Designing a nanobody against a bacterial HEPN domain protein

The surface we are looking at is a largely helical patch on a bacterial HEPN domain-containing protein, with charged side chains toward one end and nonpolar ones toward the other. Our binder is a nanobody, numbered sequentially along its chain rather than by an antibody scheme. Every structure and change in binding here is a computer prediction, not a laboratory observation.

The target sequence: MDDLSRQWAERAQYDLDTADAMFKAERHLYVLFCCQQAVEKALKAVIVKKTGELPPRIHNLLRLAETAGMQSSEEQIDLFTKLSAYYIQTCYPEEIMAAGAGTTPELAREALGRTERTVKWVLSILQ

The starting nanobody: QVQLQESGGGLVQPGGSLRLSCAASGTIPSINAMGWYRQAPGKERELVASIINIGYTYYAESVEGRFTISRDNVKNTLYLQMNSLKPEDTAMYYCRDHFYGSWGQGTQVTVSS

In silico complex, binder last:
Amino acid sequence: MDDLSRQWAERAQYDLDTADAMFKAERHLYVLFCCQQAVEKALKAVIVKKTGELPPRIHNLLRLAETAGMQSSEEQIDLFTKLSAYYIQTCYPEEIMAAGAGTTPELAREALGRTERTVKWVLSILQ
Amino acid sequence: QVQLQESGGGLVQPGGSLRLSCAASGTIPSINAMGWYRQAPGKERELVASIINIGYTYYAESVEGRFTISRDNVKNTLYLQMNSLKPEDTAMYYCRDHFYGSWGQGTQVTVSS
Repeated sequence: MDDLSRQWAERAQYDLDTADAMFKAERHLYVLFCCQQAVEKALKAVIVKKTGELPPRIHNLLRLAETAGMQSSEEQIDLFTKLSAYYIQTCYPEEIMAAGAGTTPELAREALGRTERTVKWVLSILQ
Repeated sequence: QVQLQESGGGLVQPGGSLRLSCAASGTIPSINAMGWYRQAPGKERELVASIINIGYTYYAESVEGRFTISRDNVKNTLYLQMNSLKPEDTAMYYCRDHFYGSWGQGTQVTVSS
């Protein structure tokens, strides 16, 4: 694994740890945001490993998984689609209050658990 | 929770077009990600296209350029415009809501000469 791929993987783990901290702090919207970031960076680490080039500057998790050459399961496609919806809404200030109201502890806990398993799976490809 | 009902499937010749509809009813959250999936006989169900509430879309490589996903938020209806249909597009097509994880019952699309 080259230095750039490793740096992306380390940043993915950092975002995952931040998601856990946000869950403990009951900042559930930010749990989902950090989960999206963790998956994005994990996929970019794989893309860098396979291509030796800078990863594409996109946030679409489904597109990134495709570019990484990963065969995503239905469960993973569901997670990526869901995280993308929450990520996009946090990019629009007028939408963030509505998104926060709809983000329950149960949703955040589920997303965190699924994201932990998915990031572990994605990064295992670097071994 | 949300209820989903697909329509618009049918038999069509190669090169033809169909428009699928998915009517959504019930509690529809402001955060909304929906998609079209398909399952051919003997194959795993696959994501064809998805759209989130502000119009950001994704397409599987096999359908990009031929299919267009869209949503009417007033009617709470998801659409899939399918052009230049190929026999490989033959499948049961399902609508899915990614917030609650709900599925429709499916609508059959058959492309044959």

At the outset, the binder's Arg45, Glu64 and Arg96 form salt bridges with the target's Glu74, Arg63 and Asp78, respectively, and all three CDR loops touch the target. We compare each mutant with the parent sequence, meaning the best design so far. Mutations are always in the binder.

Mutant 1. We begin in CDR2, with serine in place of Tyr56, which only grazes the target's Asn60. Against the parent sequence, predicted binding is judged far better, so this becomes the new parent. Serine also just grazes Asn60. The binder's Ile52 gains the target's Ser84 and loses Ile88, while the binder's Ile31 and Asn53 lose the target's Gln89. Removing a bulky ring may let the loop settle differently, but the contacts don't explain so large a gain.

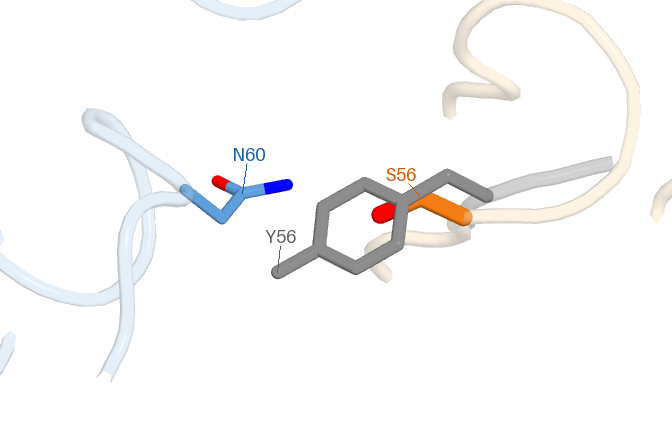
Serine in place of Tyr56 near the target's Asn60, with the old side chain gray, the new one orange and target residues blue. Here and below, any dashes link polar atoms that lie close in one sampled model; a bond that most other predictions lack is treated as absent in the text.

Mutant 2. Staying in CDR2, we put glutamine in place of Ile52 and isoleucine in place of Asn53. Ile52 rests against the target's Ser84 and Ala85; Asn53 touches Ala85 and hydrogen-bonds to its backbone. The predicted effect on target engagement is a large reduction, and the parent stays. The model cannot place this mutant reliably. Losing either a nonpolar contact or a hydrogen bond could be responsible.

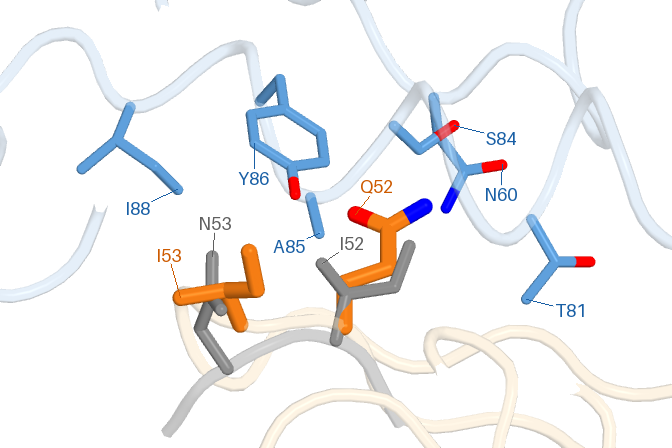
Gln52 and Ile53, overlaid on the parent's pose, near the target's Ser84, Ala85 and Ile88.

Mutant 3. In CDR3, take glutamine in place of His98, which lies against the target's Asp78 and Thr81 and hydrogen-bonds to Asp78. This mutation is predicted to disfavor binding strongly, and we drop it. No trustworthy pose emerges. Glutamine can hydrogen-bond too, so histidine's flat ring probably matters to the fit.

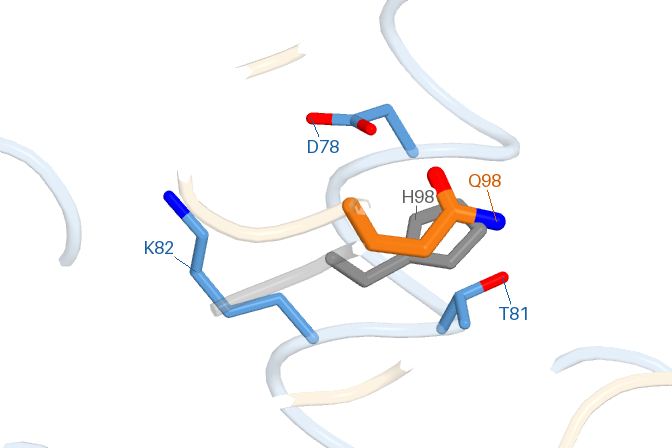
Glutamine in place of His98, with the target's Asp78, Thr81 and Lys82.

Mutant 4. Now we have isoleucine in place of Ser30 in CDR1, and leucine in place of Asn53. Ser30 brushes the target's Ala99, while Asn53 bonds to the backbone of the target's Ala85. Beside the parent, predicted binding is judged far worse, so neither is kept. Ile30 reaches the target's Ala98, but Leu53 finds no lasting contact, and the binder's Arg96 no longer lies against the target's Asp78. The lost hydrogen bond is a plausible cause, though it isn't isolated.

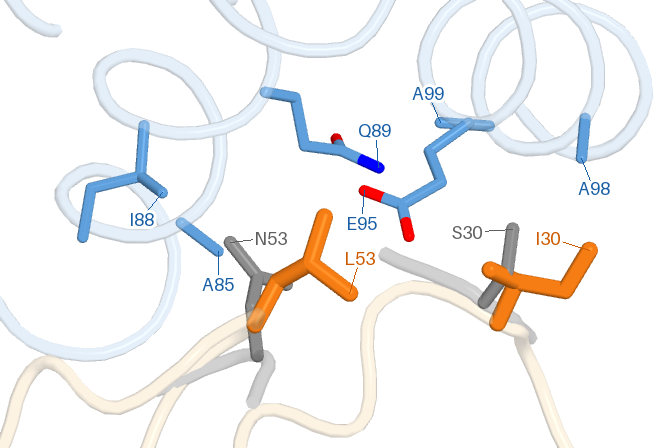
Ile30 and Leu53, with target residues including Ala85, Ala98 and Ala99.

Mutant 5. Here is aspartate in place of Ile31, a CDR1 residue nestled against the target's Ala85, Tyr86 and Ala99. Predicted engagement falls sharply, and the parent stands. The model offers no dependable pose. A charge is likely costly against these largely nonpolar side chains, which cannot replace the water it would shed.

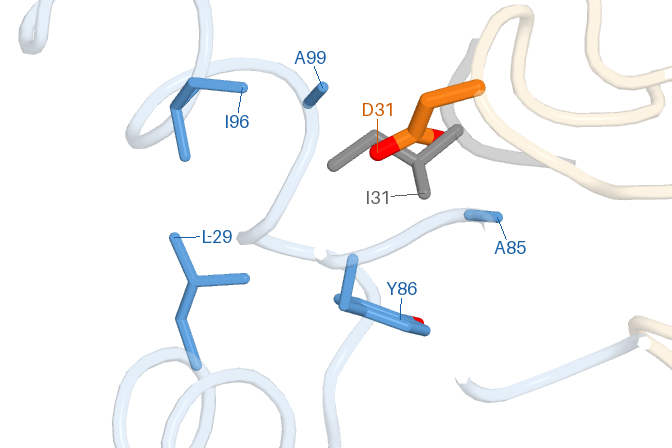
Aspartate in place of Ile31, overlaid on the parent's pose, near the target's Ala85, Tyr86 and Ala99.

Mutant 6. Next comes phenylalanine in place of Tyr59, a CDR2 residue that skims the target's Arg63. Its predicted influence on binding is about neutral, and we keep the tyrosine. Phe59 has no persistent target contact, suggesting that the missing hydroxyl contributes little.

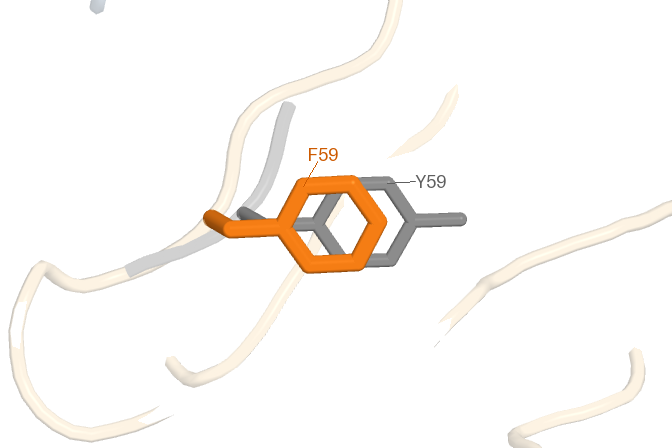
Phenylalanine in place of Tyr59, with no target residue close enough to be drawn.

Mutant 7. We pair threonine in place of Ala33, in CDR1, with leucine in place of Phe99, in CDR3. Ala33 sits against the target's Thr81; Phe99 touches the target's Leu107 and makes a backbone hydrogen bond to Lys82. Predicted binding is judged far worse than the parent's, and both are discarded. Thr33 adds a hydrogen bond to the Thr81 backbone. Leu99 keeps Leu107 but loses the Lys82 bond, and the binder's Arg96 loses its snug contact with the target's Asp78. Crowding near Thr81 is one possibility, but either mutation could be responsible.

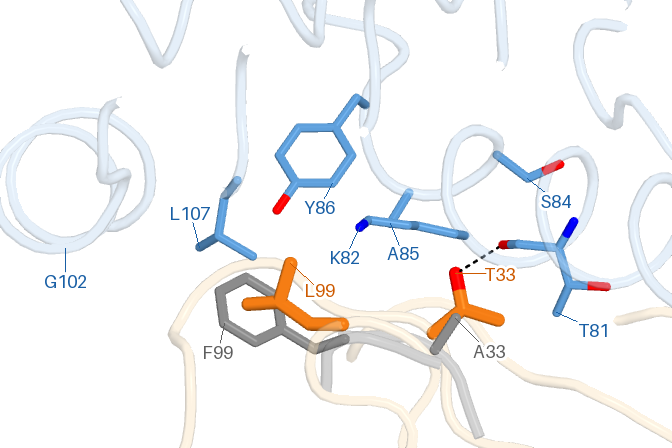
Thr33 and Leu99, with target residues including Thr81, Lys82 and Leu107.

Mutant 8. Consider glutamine in place of Ser50, a CDR2 residue in faint contact with the target's Leu62 and Thr81. Modelled engagement is greatly reduced, so the parent remains. Gln50 presses against both and hydrogen-bonds to Thr81. However, the binder's Ala33 loses Thr81, Arg96 loses its close fit against the target's Asp78, and His98 loses its hydrogen bond there. The longer side chain seems to win its contacts at its neighbors' expense.

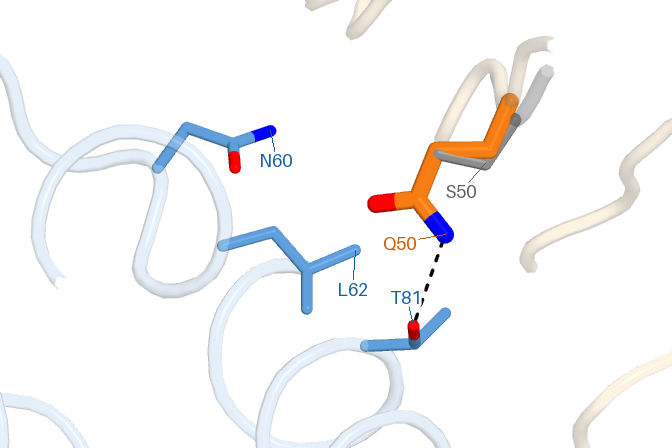
Glutamine in place of Ser50, with the target's Asn60, Leu62 and Thr81.

Mutant 9. We combine glycine in place of Asn53 with phenylalanine in place of His98. The original residues hydrogen-bond to the target's Ala85 backbone and Asp78, respectively. Together, these mutations are predicted to disfavor binding heavily, and neither carries forward. The pose is too uncertain to read. Both hydrogen-bonding side chains are gone and glycine may loosen CDR2, but we cannot apportion the loss.

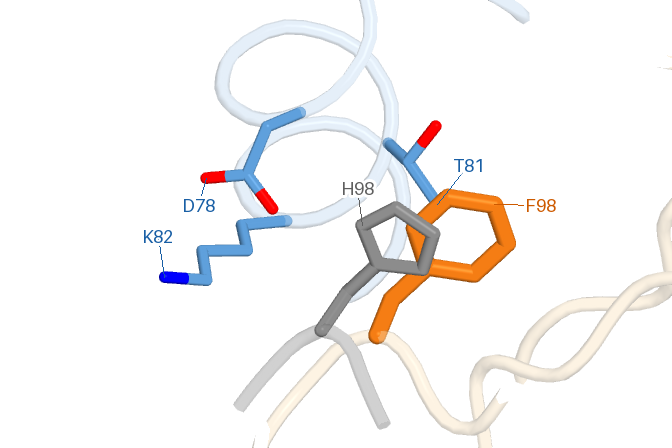
Phenylalanine in place of His98, with the target's Asp78, Thr81 and Lys82.

Mutant 10. Now take valine in place of Ile31 and valine in place of Ser50. Ile31 meets the target's Ala85, Tyr86 and Ala99, and Ser50 lightly touches its Leu62 and Thr81. Predicted binding is judged better, and this mutant becomes the parent. Val31 retains all three contacts, and Val50 fits against Leu62 and Thr81, although the binder's Leu47 loses the target's Ile77. A compact nonpolar group may fill the space at 50 without glutamine's disruption, but neither valine is tested alone.

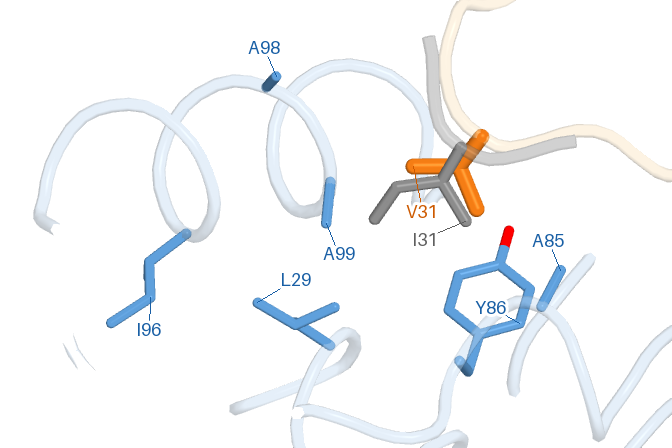
Valine in place of Ile31, with target residues including Ala85, Tyr86 and Ala99.

Mutant 11. We try tyrosine in place of Val31, which lies against the target's Ala85, Tyr86 and Ala99. Predicted engagement is reduced relative to the new parent, so valine stays. Tyr31 trades those partners for the target's Ala98, while the binder's Ala33 and Phe99 lose the target's Thr81 and Leu107. The ring appears too large for this spot.

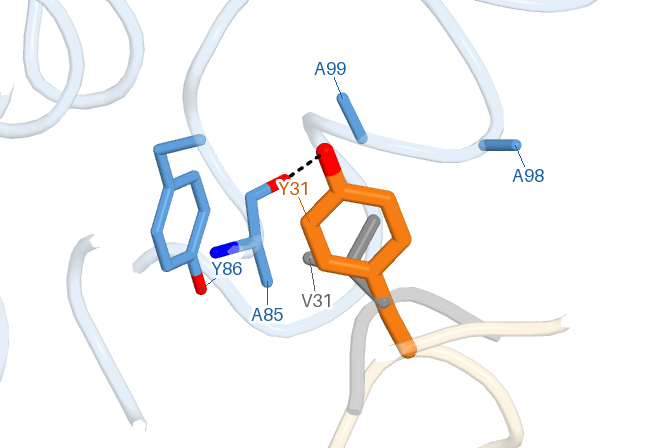
Tyrosine in place of Val31, with the target's Ala85, Tyr86, Ala98 and Ala99.

Mutant 12. Tyrosine in place of Val31 now comes with phenylalanine in place of His98, changing the residues facing the target's Tyr86 and Asp78. The pair is predicted to disfavor binding and is set aside. Tyr31 again moves to the target's Ala98, and Phe98 touches Asp78 and Thr81 without a hydrogen bond. The binder's Thr57 gains a backbone bond to the target's Asn60, but Ala33 and Val50 lose the target's Thr81, and Arg96 fits less closely against Asp78. Tyr31 alone is also unfavorable, so phenylalanine shows no clear extra cost.

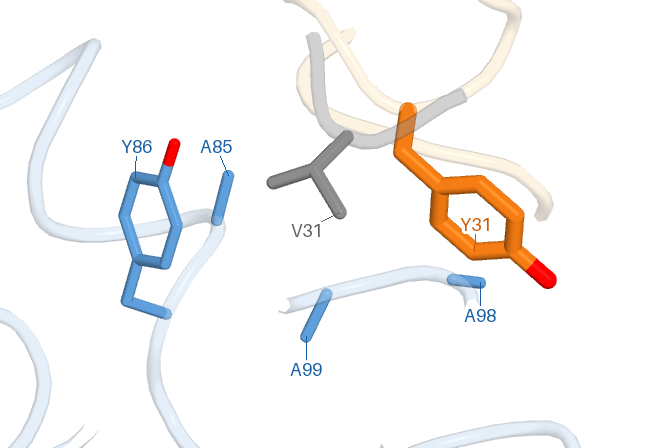
Tyrosine in place of Val31 in this double mutant, beside the target's Ala85, Tyr86, Ala98 and Ala99.

Mutant 13. Back in CDR2, we put methionine in place of Ile52, which contacts the target's Ser84 and Ala85. Predicted binding is judged about equivalent, and the parent is retained. Met52 keeps both and reaches the target's Ile88. The binder's Val31, Leu47 and Ile54 gain the target's Gln89, Ile77 and Ile88, respectively, while Ala33 loses Thr81. Another nonpolar side chain seems acceptable here, yet the extra contacts bring no clear benefit.

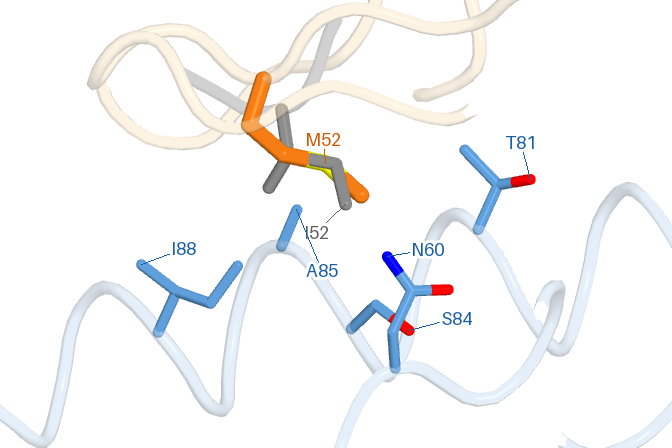
Methionine in place of Ile52, with target residues including Ser84, Ala85 and Ile88.

Mutant 14. We join tyrosine in place of Val31 with methionine in place of Phe99. Val31 covers the target's Ala85, Tyr86 and Ala99, and Phe99 leans on its Leu107. Computed engagement is far below the parent's, so we keep neither. Tyr31 shifts to the target's Ala98, Met99 only brushes its Lys82 and Gly102, and the binder's Ala33 loses the target's Thr81. The drop exceeds that with tyrosine alone, suggesting methionine adds a cost in this setting.

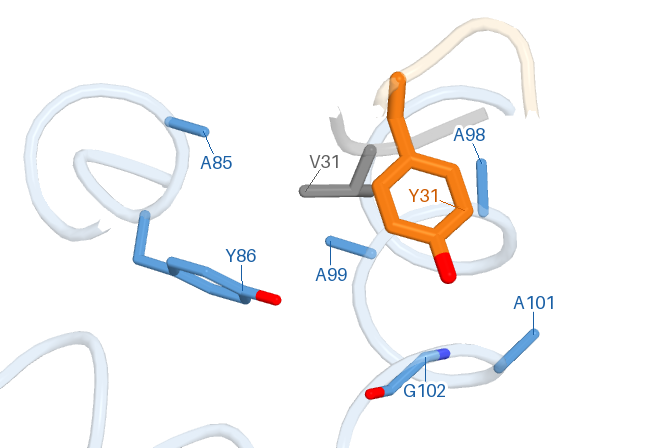
Tyrosine in place of Val31, with target residues including Tyr86, Ala98 and Gly102.

Mutant 15. Here we have aspartate in place of Tyr59, which skims the target's Arg63, and tyrosine in place of His98, which bonds to its Asp78. These mutations are predicted to disfavor binding strongly, and the parent holds. Asp59 makes no stable contact. Tyr98 touches Asp78 and Thr81 without the hydrogen bond, and the binder's Val31 loses all three partners. The larger ring may displace the binder, though aspartate could contribute too.

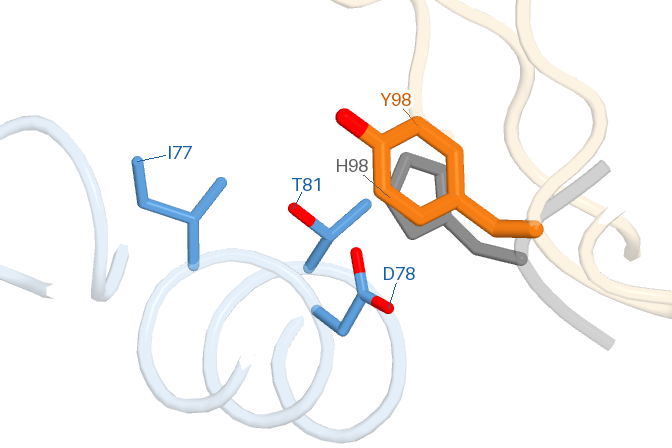
Tyrosine in place of His98, with the target's Ile77, Asp78 and Thr81.

Mutant 16. We put tryptophan in place of Asn32, a CDR1 residue just reaching the target's Ala85, and methionine in place of Phe99, which rests on its Leu107. Predicted binding is judged about the same, leaving the parent unchanged. Trp32 still only grazes Ala85, while Met99 exchanges Leu107 for the target's Lys82 and Tyr86. Methionine's effect thus seems to depend on its surroundings.

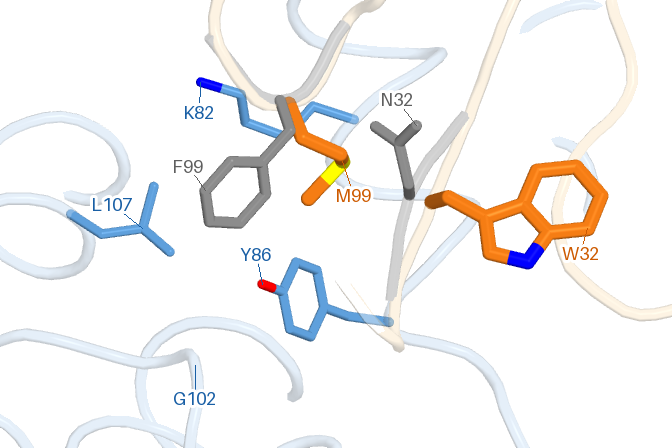
Trp32 and Met99, with the target's Lys82, Tyr86, Gly102 and Leu107.

The best design overall is mutant 10, carrying Val31, Val50 and Ser56. It is predicted to bind far better than the starting nanobody, with moderate confidence in the modelled interface.

Its sequence: QVQLQESGGGLVQPGGSLRLSCAASGTIPSVNAMGWYRQAPGKERELVAVIINIGSTYYAESVEGRFTISRDNVKNTLYLQMNSLKPEDTAMYYCRDHFYGSWGQGTQVTVSS

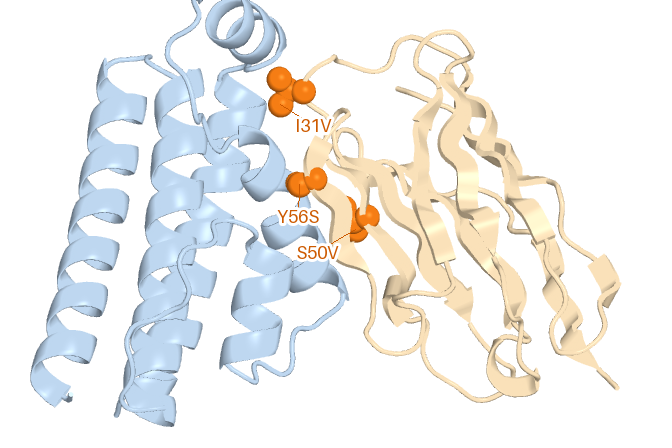
The final complex, with the target pale blue, the binder pale orange and side chains that differ from the start as orange spheres.

So what does this target want? The predictions favor compact nonpolar side chains along its helical face: valine or isoleucine at binder position 31 against the target's Ala85, Tyr86 and Ala99, and probably valine at 50 against its Leu62 and Thr81. Binder position 52 takes isoleucine or methionine, and 56 does much better with serine than tyrosine.

They also favor keeping the binder's His98, whose ring both fits against and hydrogen-bonds to the target's Asp78. Ala33, Asn53 and Phe99 are prudent to retain in the binder, though they change only in pairs. Its Arg45, Glu64 and Arg96 supply salt bridges, and Leu47, Tyr58 and Trp103 add close contacts, all untested by mutation.

The predictions argue against aspartate or a bulky tyrosine at binder position 31, and against glutamine at 50 or 98. Above all, they discourage gaining a local contact at the cost of the existing fit around the target's Asp78 and Thr81.